Researcher: The target is a bacterial molybdopterin synthase sulfur carrier subunit: MKINLIFYAVLQETISEDPLLLEVKKDCTAEQVLELLAEKFPQAAPILKSTRLANEDEYVGKQTLLIEGAEYCLIPPVSGG

The starting binder is an antibody Fv: VH: QVQLVQSGAEVKKPGSSVKVSCKASGGSIKKLQVSWVRQAPGQGLEWMGWIKKLYGLENYAQKFQGRVIITADESSNTAYMELNSLKSEDTAVYYCAKLPIGMGSSSGPGSSSNTAIWGQGTMVTVSS VL: DIVLTQTPLSLPVSLGDQASISCRSSQSLLNNRGFNMLHWYLQKPGQSPKLLIYKASNRASGVPDRFSGSGSGTDFTLKISRVEAEDLGVYFCSQNVNPHIYTFGAGTKLELK

A model of the two together, with the target as the first chain:
């Protein structure tokens, strides 16, 4: 299944400034996408350990199944908010 | 239905700072991506930056980087824009707005990616 | 920065006329999901802007069907099939193909002849 990823803050530098269309397995969880990204982009792996997925409105739970064709934001930890 | 209500007009001297408030009702400010947009008299719209408090994120237009500080306070349900080192060319109406966010989701016309909410605007006049 | 160029800057009309406003972008506004991230606003005198059209061709809630948007990539058009007095004001196009930033066109003033 395909999902679209939008990167924020330091993840724009370590992964991509542009949205990324990613093919993932059926029944993929938010946590599994973070693991896949850490494998594909080792330079971002330390940051991805504290990164959260979100939809357009709110955070997605780690065990939440992702939706085919949906878009998700990757929200790294930020200092000073 | 979310509404954004802004603080009143201000008159400022060059070199000073202004802080405009934007209070949300009918929804939580922290869940909104709140943009600030200004309009000089008789001119067009100029995006300054946004904050998404829930995610701890902000982004600024390059022109305003270092002069503008955008914040949000969850307890008062209010966003703020502070513009420093004011000049006469900063005379404008300042809007807070929730603009259509940059997701291409299949969500319907009522979704946050397909809607906009604007405050009433705050006139800031910078004169000596 | 993506520059949006609106033409005309002023559009004199009579009530009942068809009106057409152009917005041209310095870069494509088509994102990687196939959406044109171009929006249209109307700002009536003394009021805040109001969203009319989102993603090039979709009417916002409560917008009459006499408003239509079209175009793709770099060239976009807003049409009003029969201008009414309540349609007078300044029309802006706006883009956010980069999800982190926004830009606006300079505006088109729709006014009576």

Where does it sit?

Modeller: It covers a strand surface bearing target I6, Y8, C73 and I75, with acidic E56, D57, E58 and E71 alongside. Heavy-chain CDR-H2 lies against Y8, I75 and the A54 to Y59 stretch, CDR-H3 meets E56 and E71, and the light chain reaches N4, Q12 and P19. Numbering is sequential along each chain, not by an antibody scheme. Every structure and binding outcome here is computed, not measured.

Researcher: The first step is heavy-chain M103->I + S113->K. M103 rests against target N55, E56, E71 and C73, while S113 grazes E56. Could this weaken the interaction?

Modeller: Yes, it likely weakens it. The pose shifts, I103 lies against target I6, P19 and E71, and heavy-chain Y55 leaves E58 and Y59. K113 forms a salt bridge with E71, apparently too little compensation. We keep the starting sequence as the parent sequence.

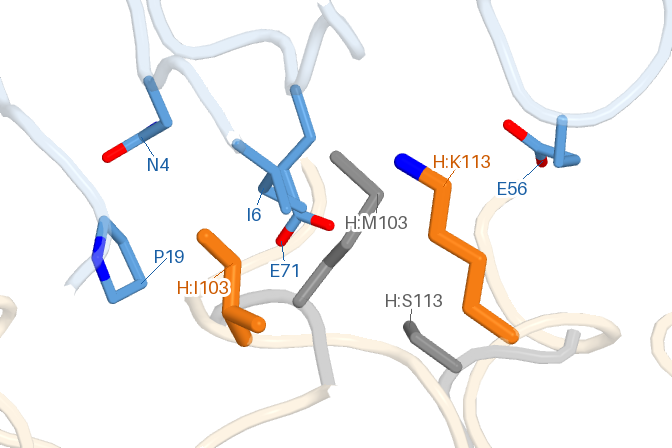
Heavy-chain M103->I + S113->K near target I6, P19, E56 and E71, the old binder laid onto the new pose, with old side chains gray, new ones orange and target residues blue. Throughout, dashed lines are the polar contacts of just the one model drawn; the text counts only contacts that most of the models share.

Researcher: Next is heavy-chain E58->N + light-chain R33->H. That E58 has no steady contact; R33 lies against target N4 and E71 and hydrogen-bonds to the G69 backbone. Would this make the binder better?

Modeller: Probably not; it looks far worse. No reliable pose emerges, so there are no contacts to read. Histidine is shorter than arginine and mostly neutral, which may suit the area around E71 poorly.

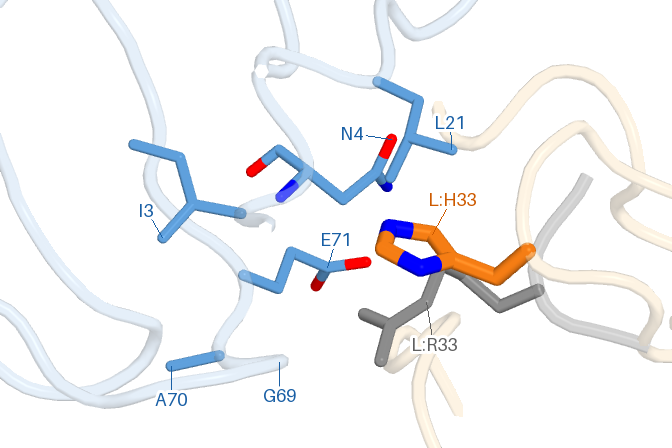
Light-chain R33->H near target N4, G69 and E71.

Researcher: Is heavy-chain Y55->F + light-chain I101->G likely to hurt? Y55 packs against target A54, E58, Y59 and I75 and hydrogen-bonds to the N55 and E58 backbones. Light-chain I101 has no lasting contact.

Modeller: No, it should actually help, and both mutations enter the parent sequence. F55 keeps the packing without the hydrogen bonds, although heavy-chain L54 loses touch with Y59. The ring seems to matter more than the hydroxyl, but G101, still without steady contact, could contribute through loop flexibility.

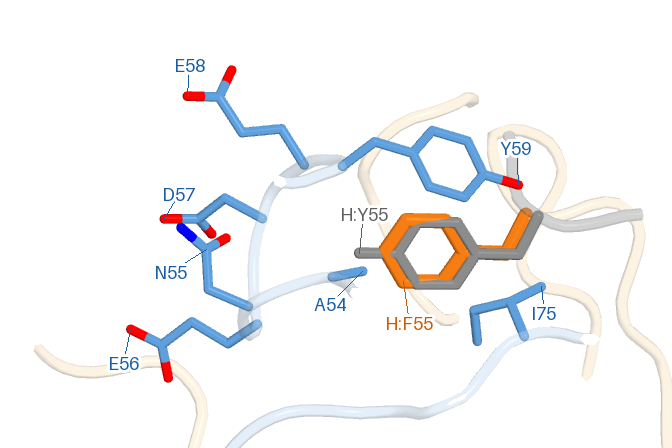
Heavy-chain Y55->F near target A54, N55, E58, Y59 and I75.

Researcher: What does heavy-chain L57->W + light-chain H100->I do to binding? L57 sits against target Y8 and I75. H100 touches Y8 and Q12 and hydrogen-bonds to Q12 and the F7 backbone.

Modeller: Predicted binding becomes much weaker, and no pose can be trusted. Tryptophan may be too bulky there, and an isoleucine side chain cannot hydrogen-bond; either could be responsible.

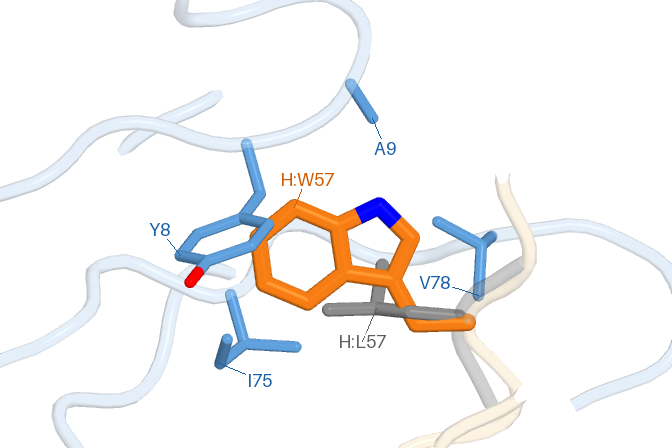
Heavy-chain L57->W near target Y8 and I75, the variant laid onto the earlier design's pose.

Researcher: Could heavy-chain F55->L + G104->A weaken things? F55 contacts target A54, E58, Y59 and I75, and the G104 backbone hydrogen-bonds to E71.

Modeller: Yes, it likely does. L55 keeps the same neighbours and adds a backbone bond to Y59, while A104 still holds E71, so the contacts don't explain the drop. Leucine may fill the space less well than a flat ring.

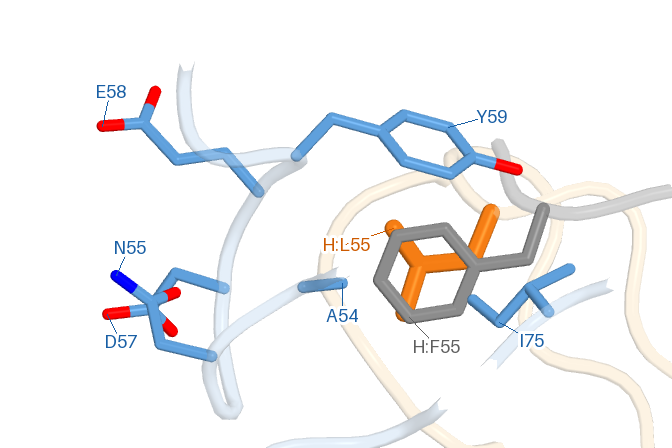
Heavy-chain F55->L near target A54, E58, Y59 and I75.

Researcher: Would light-chain N32->F + R33->F improve the binder? N32 hydrogen-bonds to target N4 and the P19 backbone. R33 has its N4 and G69 contacts and, in this parent sequence, a salt bridge to E71.

Modeller: Probably not; it looks far worse. F32 settles against P19 and L21, and F33 against N4, P19 and E71, but their hydrogen bonds and the salt bridge vanish. This polar edge seems to need polar partners.

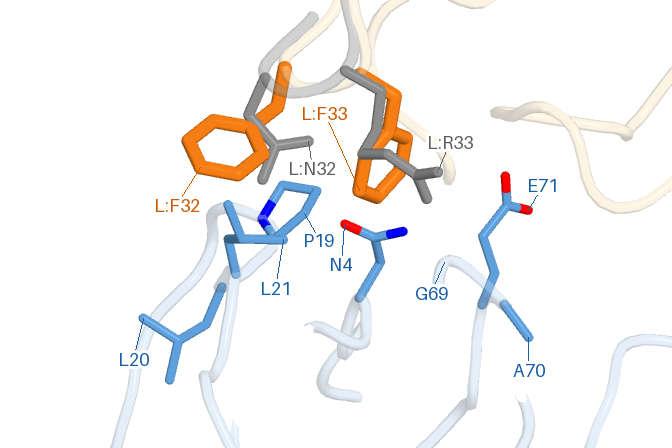
Light-chain N32->F + R33->F near target N4, P19, L21, G69 and E71.

Researcher: Is heavy-chain L57->R + S112->R likely to hurt? L57 covers target Y8 and I75, and S112 only brushes E56 and D57.

Modeller: Yes, it likely hurts. R57 bonds to the target's P76 and P77 backbones instead, R112 forms a salt bridge with D57, and the pose moves, taking heavy-chain W50 off Y8. The new polar contacts probably don't repay the lost hydrophobic packing.

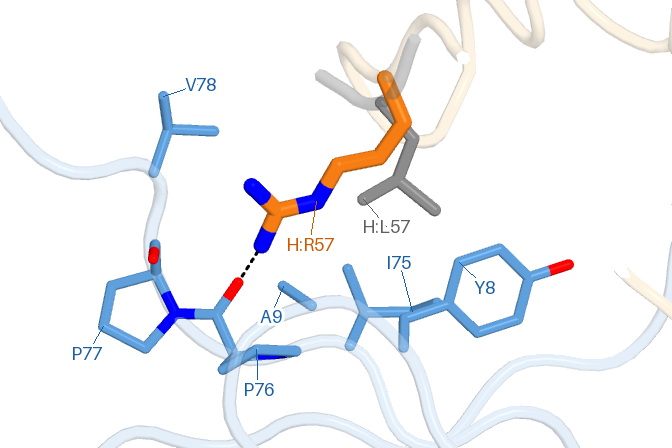
Heavy-chain L57->R near target Y8, I75, P76 and P77.

Researcher: What follows from heavy-chain S105->N + light-chain H100->L? S105 scarcely meets target E71, whereas H100 engages F7, Y8 and Q12.

Modeller: Modelled binding becomes weaker. N105 gains hydrogen bonds to E56 and the E71 backbone, but L100 retains only Y8. Losing the histidine's bonds to F7 and Q12 plausibly outweighs that gain.

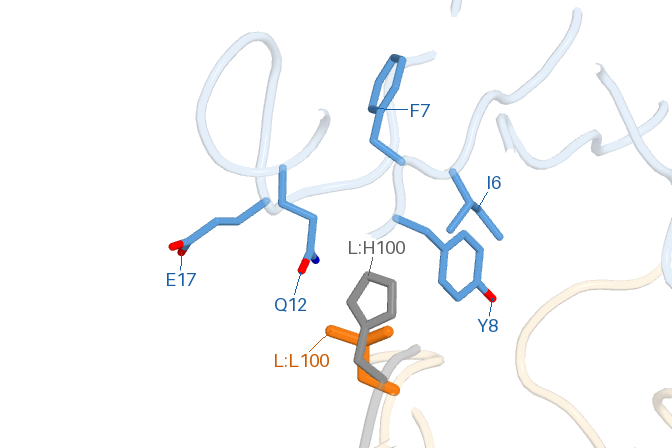
Light-chain H100->L near target F7, Y8 and Q12.

Researcher: Could heavy-chain F55->V + light-chain R33->K weaken the interaction? The ring spans target A54, E58, Y59 and I75, and the arginine holds N4, G69 and E71.

Modeller: Yes, it likely weakens it greatly. V55 reaches only Y59 and I75. K33 keeps N4 and G69 but loses E71, which suggests that positive charge alone cannot replace arginine's reach and shape. The two losses can't be weighed separately.

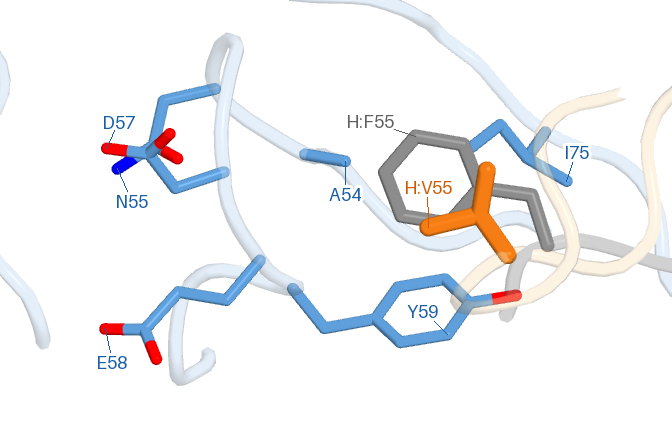
Heavy-chain F55->V near target A54, E58, Y59 and I75.

Researcher: Would heavy-chain M103->Y + light-chain F35->N make a better binder? M103 now touches target I6, N55, E56 and E71; F35 makes no steady contact.

Modeller: Probably, yes, and both mutations join the parent sequence. Y103 lies against I6, E56, E71 and C73. Heavy-chain F55 trades E58 for C73, and L54 regains its backbone bond to Y59. Tyrosine may suit a hydrophobic patch with an acidic rim, though N35, also without steady contact, could help indirectly.

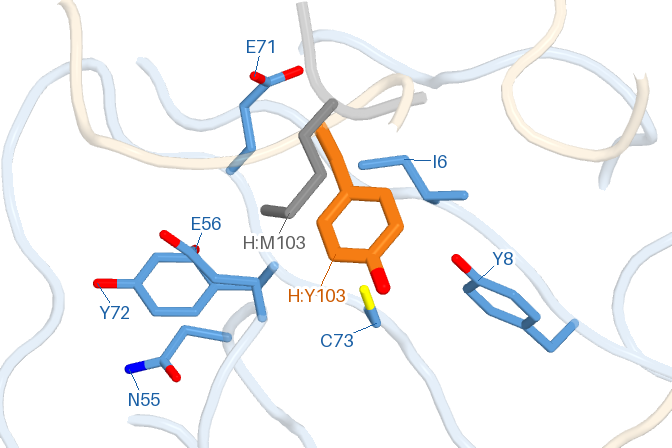
Heavy-chain M103->Y near target I6, N55, E56, E71 and C73.

Researcher: Neither residue in heavy-chain S106->R + G108->S has a stable target contact. Is this step likely to hurt?

Modeller: Yes, it likely does. R106 forms salt bridges with target E56 and D57 and S108 stays clear, but heavy-chain I101 leaves E56 and F55 leaves C73. Exposed salt bridges often add little, and these may come at the cost of packing.

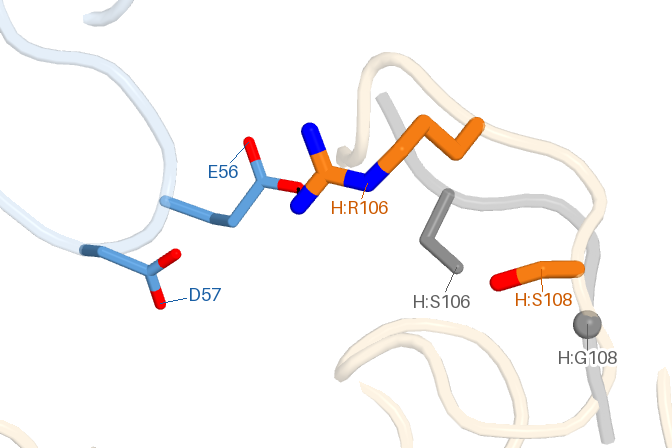
Heavy-chain S106->R + G108->S near target E56 and D57.

Researcher: What about heavy-chain I101->Y + S106->R? I101 rests on target E56, and S106 is free of steady contacts.

Modeller: Predicted binding becomes much weaker. Y101 hardly reaches E56, and R106 merely skims E68 and G69. Heavy-chain Y103 also loses E56, F55 loses C73 and L54 loses Y59. The larger side chains may unsettle CDR-H3.

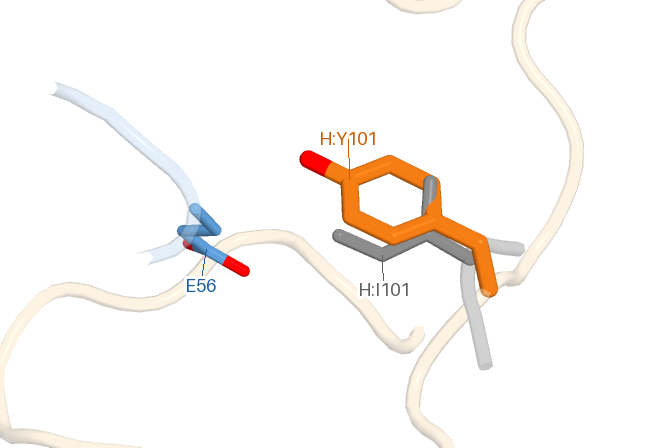
Heavy-chain I101->Y near target E56.

Researcher: Could heavy-chain G102->L + S106->R weaken binding? G102 just grazes target E71, and S106 again holds nothing.

Modeller: Yes, a large loss is expected. L102 makes only glancing contact with I6 and E71, and R106 bonds to the E68 backbone. Heavy-chain G104 loses its bond to E71, I101 leaves E56, and light-chain R33 no longer packs against E71. The loop may need glycine at 102, though R106, which finds different partners each time, is also suspect.

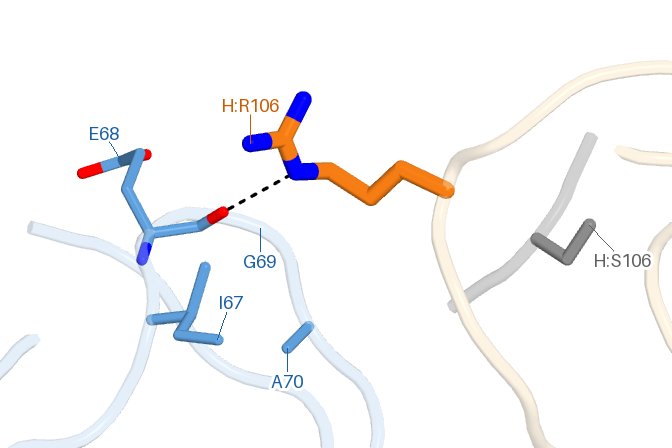
Heavy-chain S106->R near target E68 and G69.

Researcher: Would heavy-chain G56->R + G104->S be an improvement? G56 brushes target V78, and G104 bonds to E71 through its backbone.

Modeller: Probably not; it looks worse. S104 keeps that bond and adds one to E56, while R56 still only brushes V78. In CDR-H2, L54, F55 and L57 lose target Y59, C73 and I75 respectively, so replacing glycine may distort that loop.

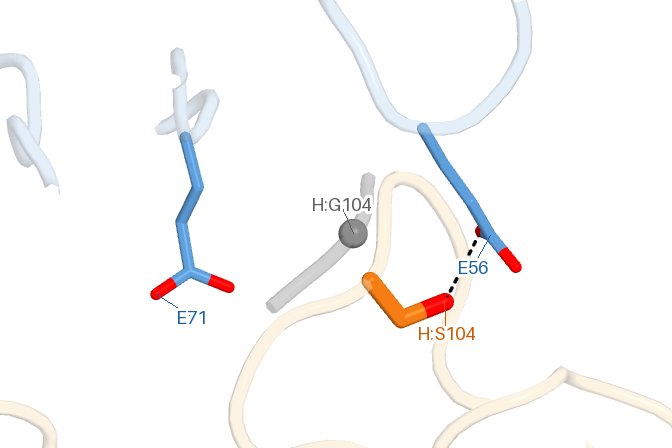
Heavy-chain G104->S near target E56 and E71.

Researcher: Is heavy-chain Y103->I + light-chain N96->S likely to hurt? Y103 spans target I6, E56, E71 and C73; N96 has no regular partner on the target.

Modeller: Yes, it likely hurts. I103 keeps only I6, S96 gains nothing, and heavy-chain L54 and F55 lose Y59 and C73. As the first step also suggests, isoleucine seems too short to span this patch.

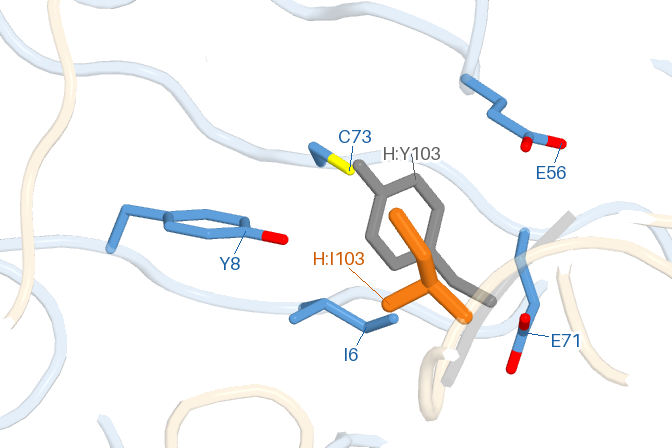
Heavy-chain Y103->I near target I6, E56, E71 and C73.

Researcher: What is the consequence of heavy-chain F55->L + light-chain R33->S? F55 now lies against target A54, Y59, C73 and I75, while R33 holds N4, G69 and E71.

Modeller: Computed binding becomes much weaker. L55 misses C73, and S33 only hydrogen-bonds to N4. The pose shifts, pulling heavy-chain W50 off Y8 and Y103 off E56 and C73. The earlier step with L55 costs less, which points toward the missing arginine, although the parent sequence and accompanying mutation differ.

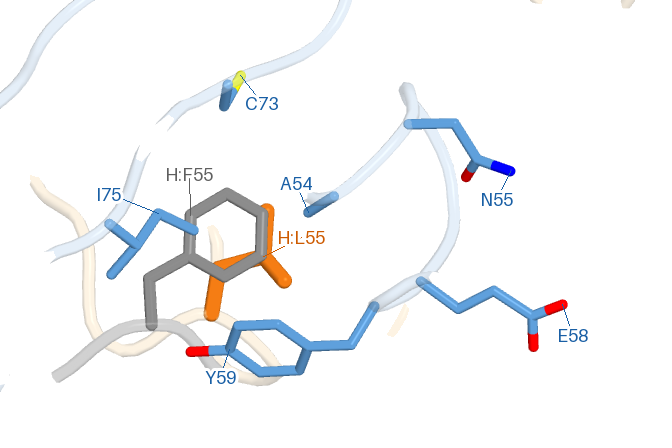
Heavy-chain F55->L near target A54, Y59, C73 and I75.

Researcher: Could heavy-chain Y103->F + light-chain H100->R weaken the interaction? The tyrosine covers target I6, E56, E71 and C73, and the histidine hydrogen-bonds to Q12 and the F7 backbone beside Y8.

Modeller: Yes, it likely weakens it greatly. F103 keeps the packing and adds N55. R100 stays against Y8 and Q12 and bonds to the F7 and E17 backbones, but loses the hydrogen bond to Q12. That bond or the tyrosine hydroxyl may matter, yet the contacts hardly explain so large a drop.

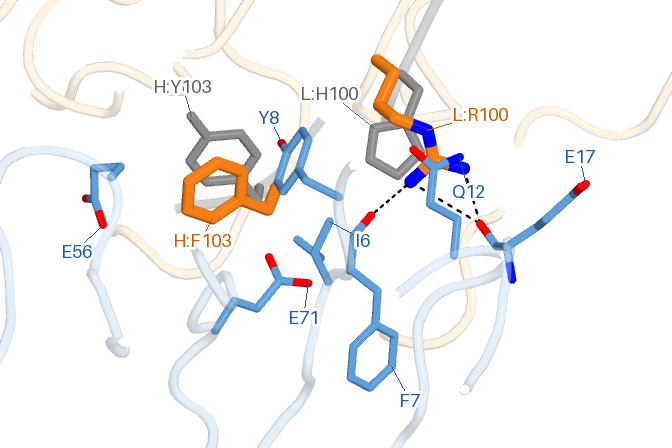
Heavy-chain Y103->F + light-chain H100->R near target I6, F7, Y8, Q12, E17, E56 and E71.

Researcher: Would heavy-chain L54->F + L57->W make the binder better? The L54 backbone bonds to target Y59, and L57 sits against Y8 and I75.

Modeller: Probably not; it looks far worse, with no dependable pose. Both steps containing W57 end this way, which suggests crowding, though neither tests it alone.

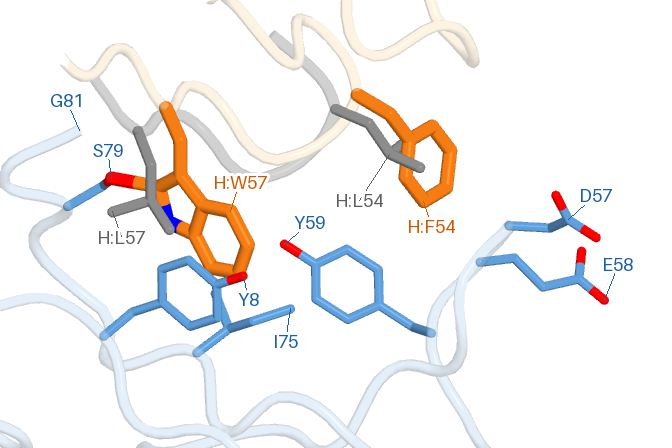
Heavy-chain L54->F + L57->W near target Y8, Y59 and I75.

Researcher: Which design is best overall?

Modeller: The one carrying heavy-chain Y55->F + M103->Y and light-chain F35->N + I101->G. It is predicted to bind far better than the start, with a confidently modelled interface.

Its sequence is: VH: QVQLVQSGAEVKKPGSSVKVSCKASGGSIKKLQVSWVRQAPGQGLEWMGWIKKLFGLENYAQKFQGRVIITADESSNTAYMELNSLKSEDTAVYYCAKLPIGYGSSSGPGSSSNTAIWGQGTMVTVSS VL: DIVLTQTPLSLPVSLGDQASISCRSSQSLLNNRGNNMLHWYLQKPGQSPKLLIYKASNRASGVPDRFSGSGSGTDFTLKISRVEAEDLGVYFCSQNVNPHGYTFGAGTKLELK

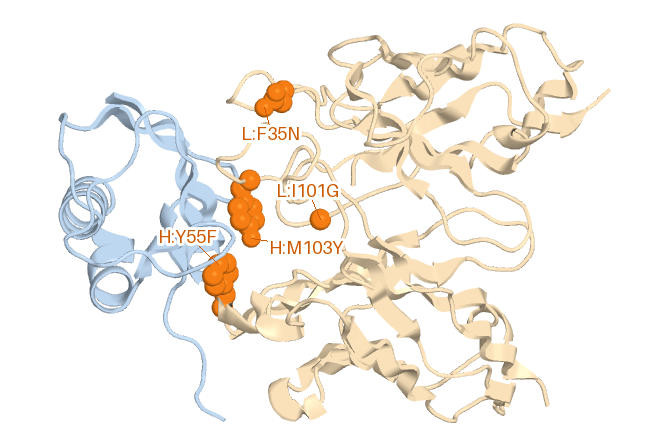
The whole final complex, target pale blue and binder pale orange, with side chains that differ from the start as orange spheres.

Researcher: So what does this target want from a binder?

Modeller: Every step pairs mutations, so individual preferences are inferences. On the heavy chain, the predictions favor phenylalanine at 55 against target A54, Y59, C73 and I75, tyrosine at 103 across I6, E56, E71 and C73, and leucine at 57, which shares Y8 with W50. K52 and I101 hold target E56, while the backbones of L54 and G104 bond to Y59 and E71.

On the light chain, they favor polar partners: N32 for target N4 and the P19 backbone, R33 for G69 and E71, and H100 for F7 and Q12, beside P99 on I6 and P19. Every step replacing R33 is predicted to be far worse.

They disfavor shrinking the heavy-chain rings at 55 and 103, enlarging L57 or I101, replacing the heavy-chain loop glycines, and trading light-chain hydrogen bonds for hydrophobic bulk. Although the site is acidic, no step adding an arginine or lysine improves predicted binding, even when new salt bridges form.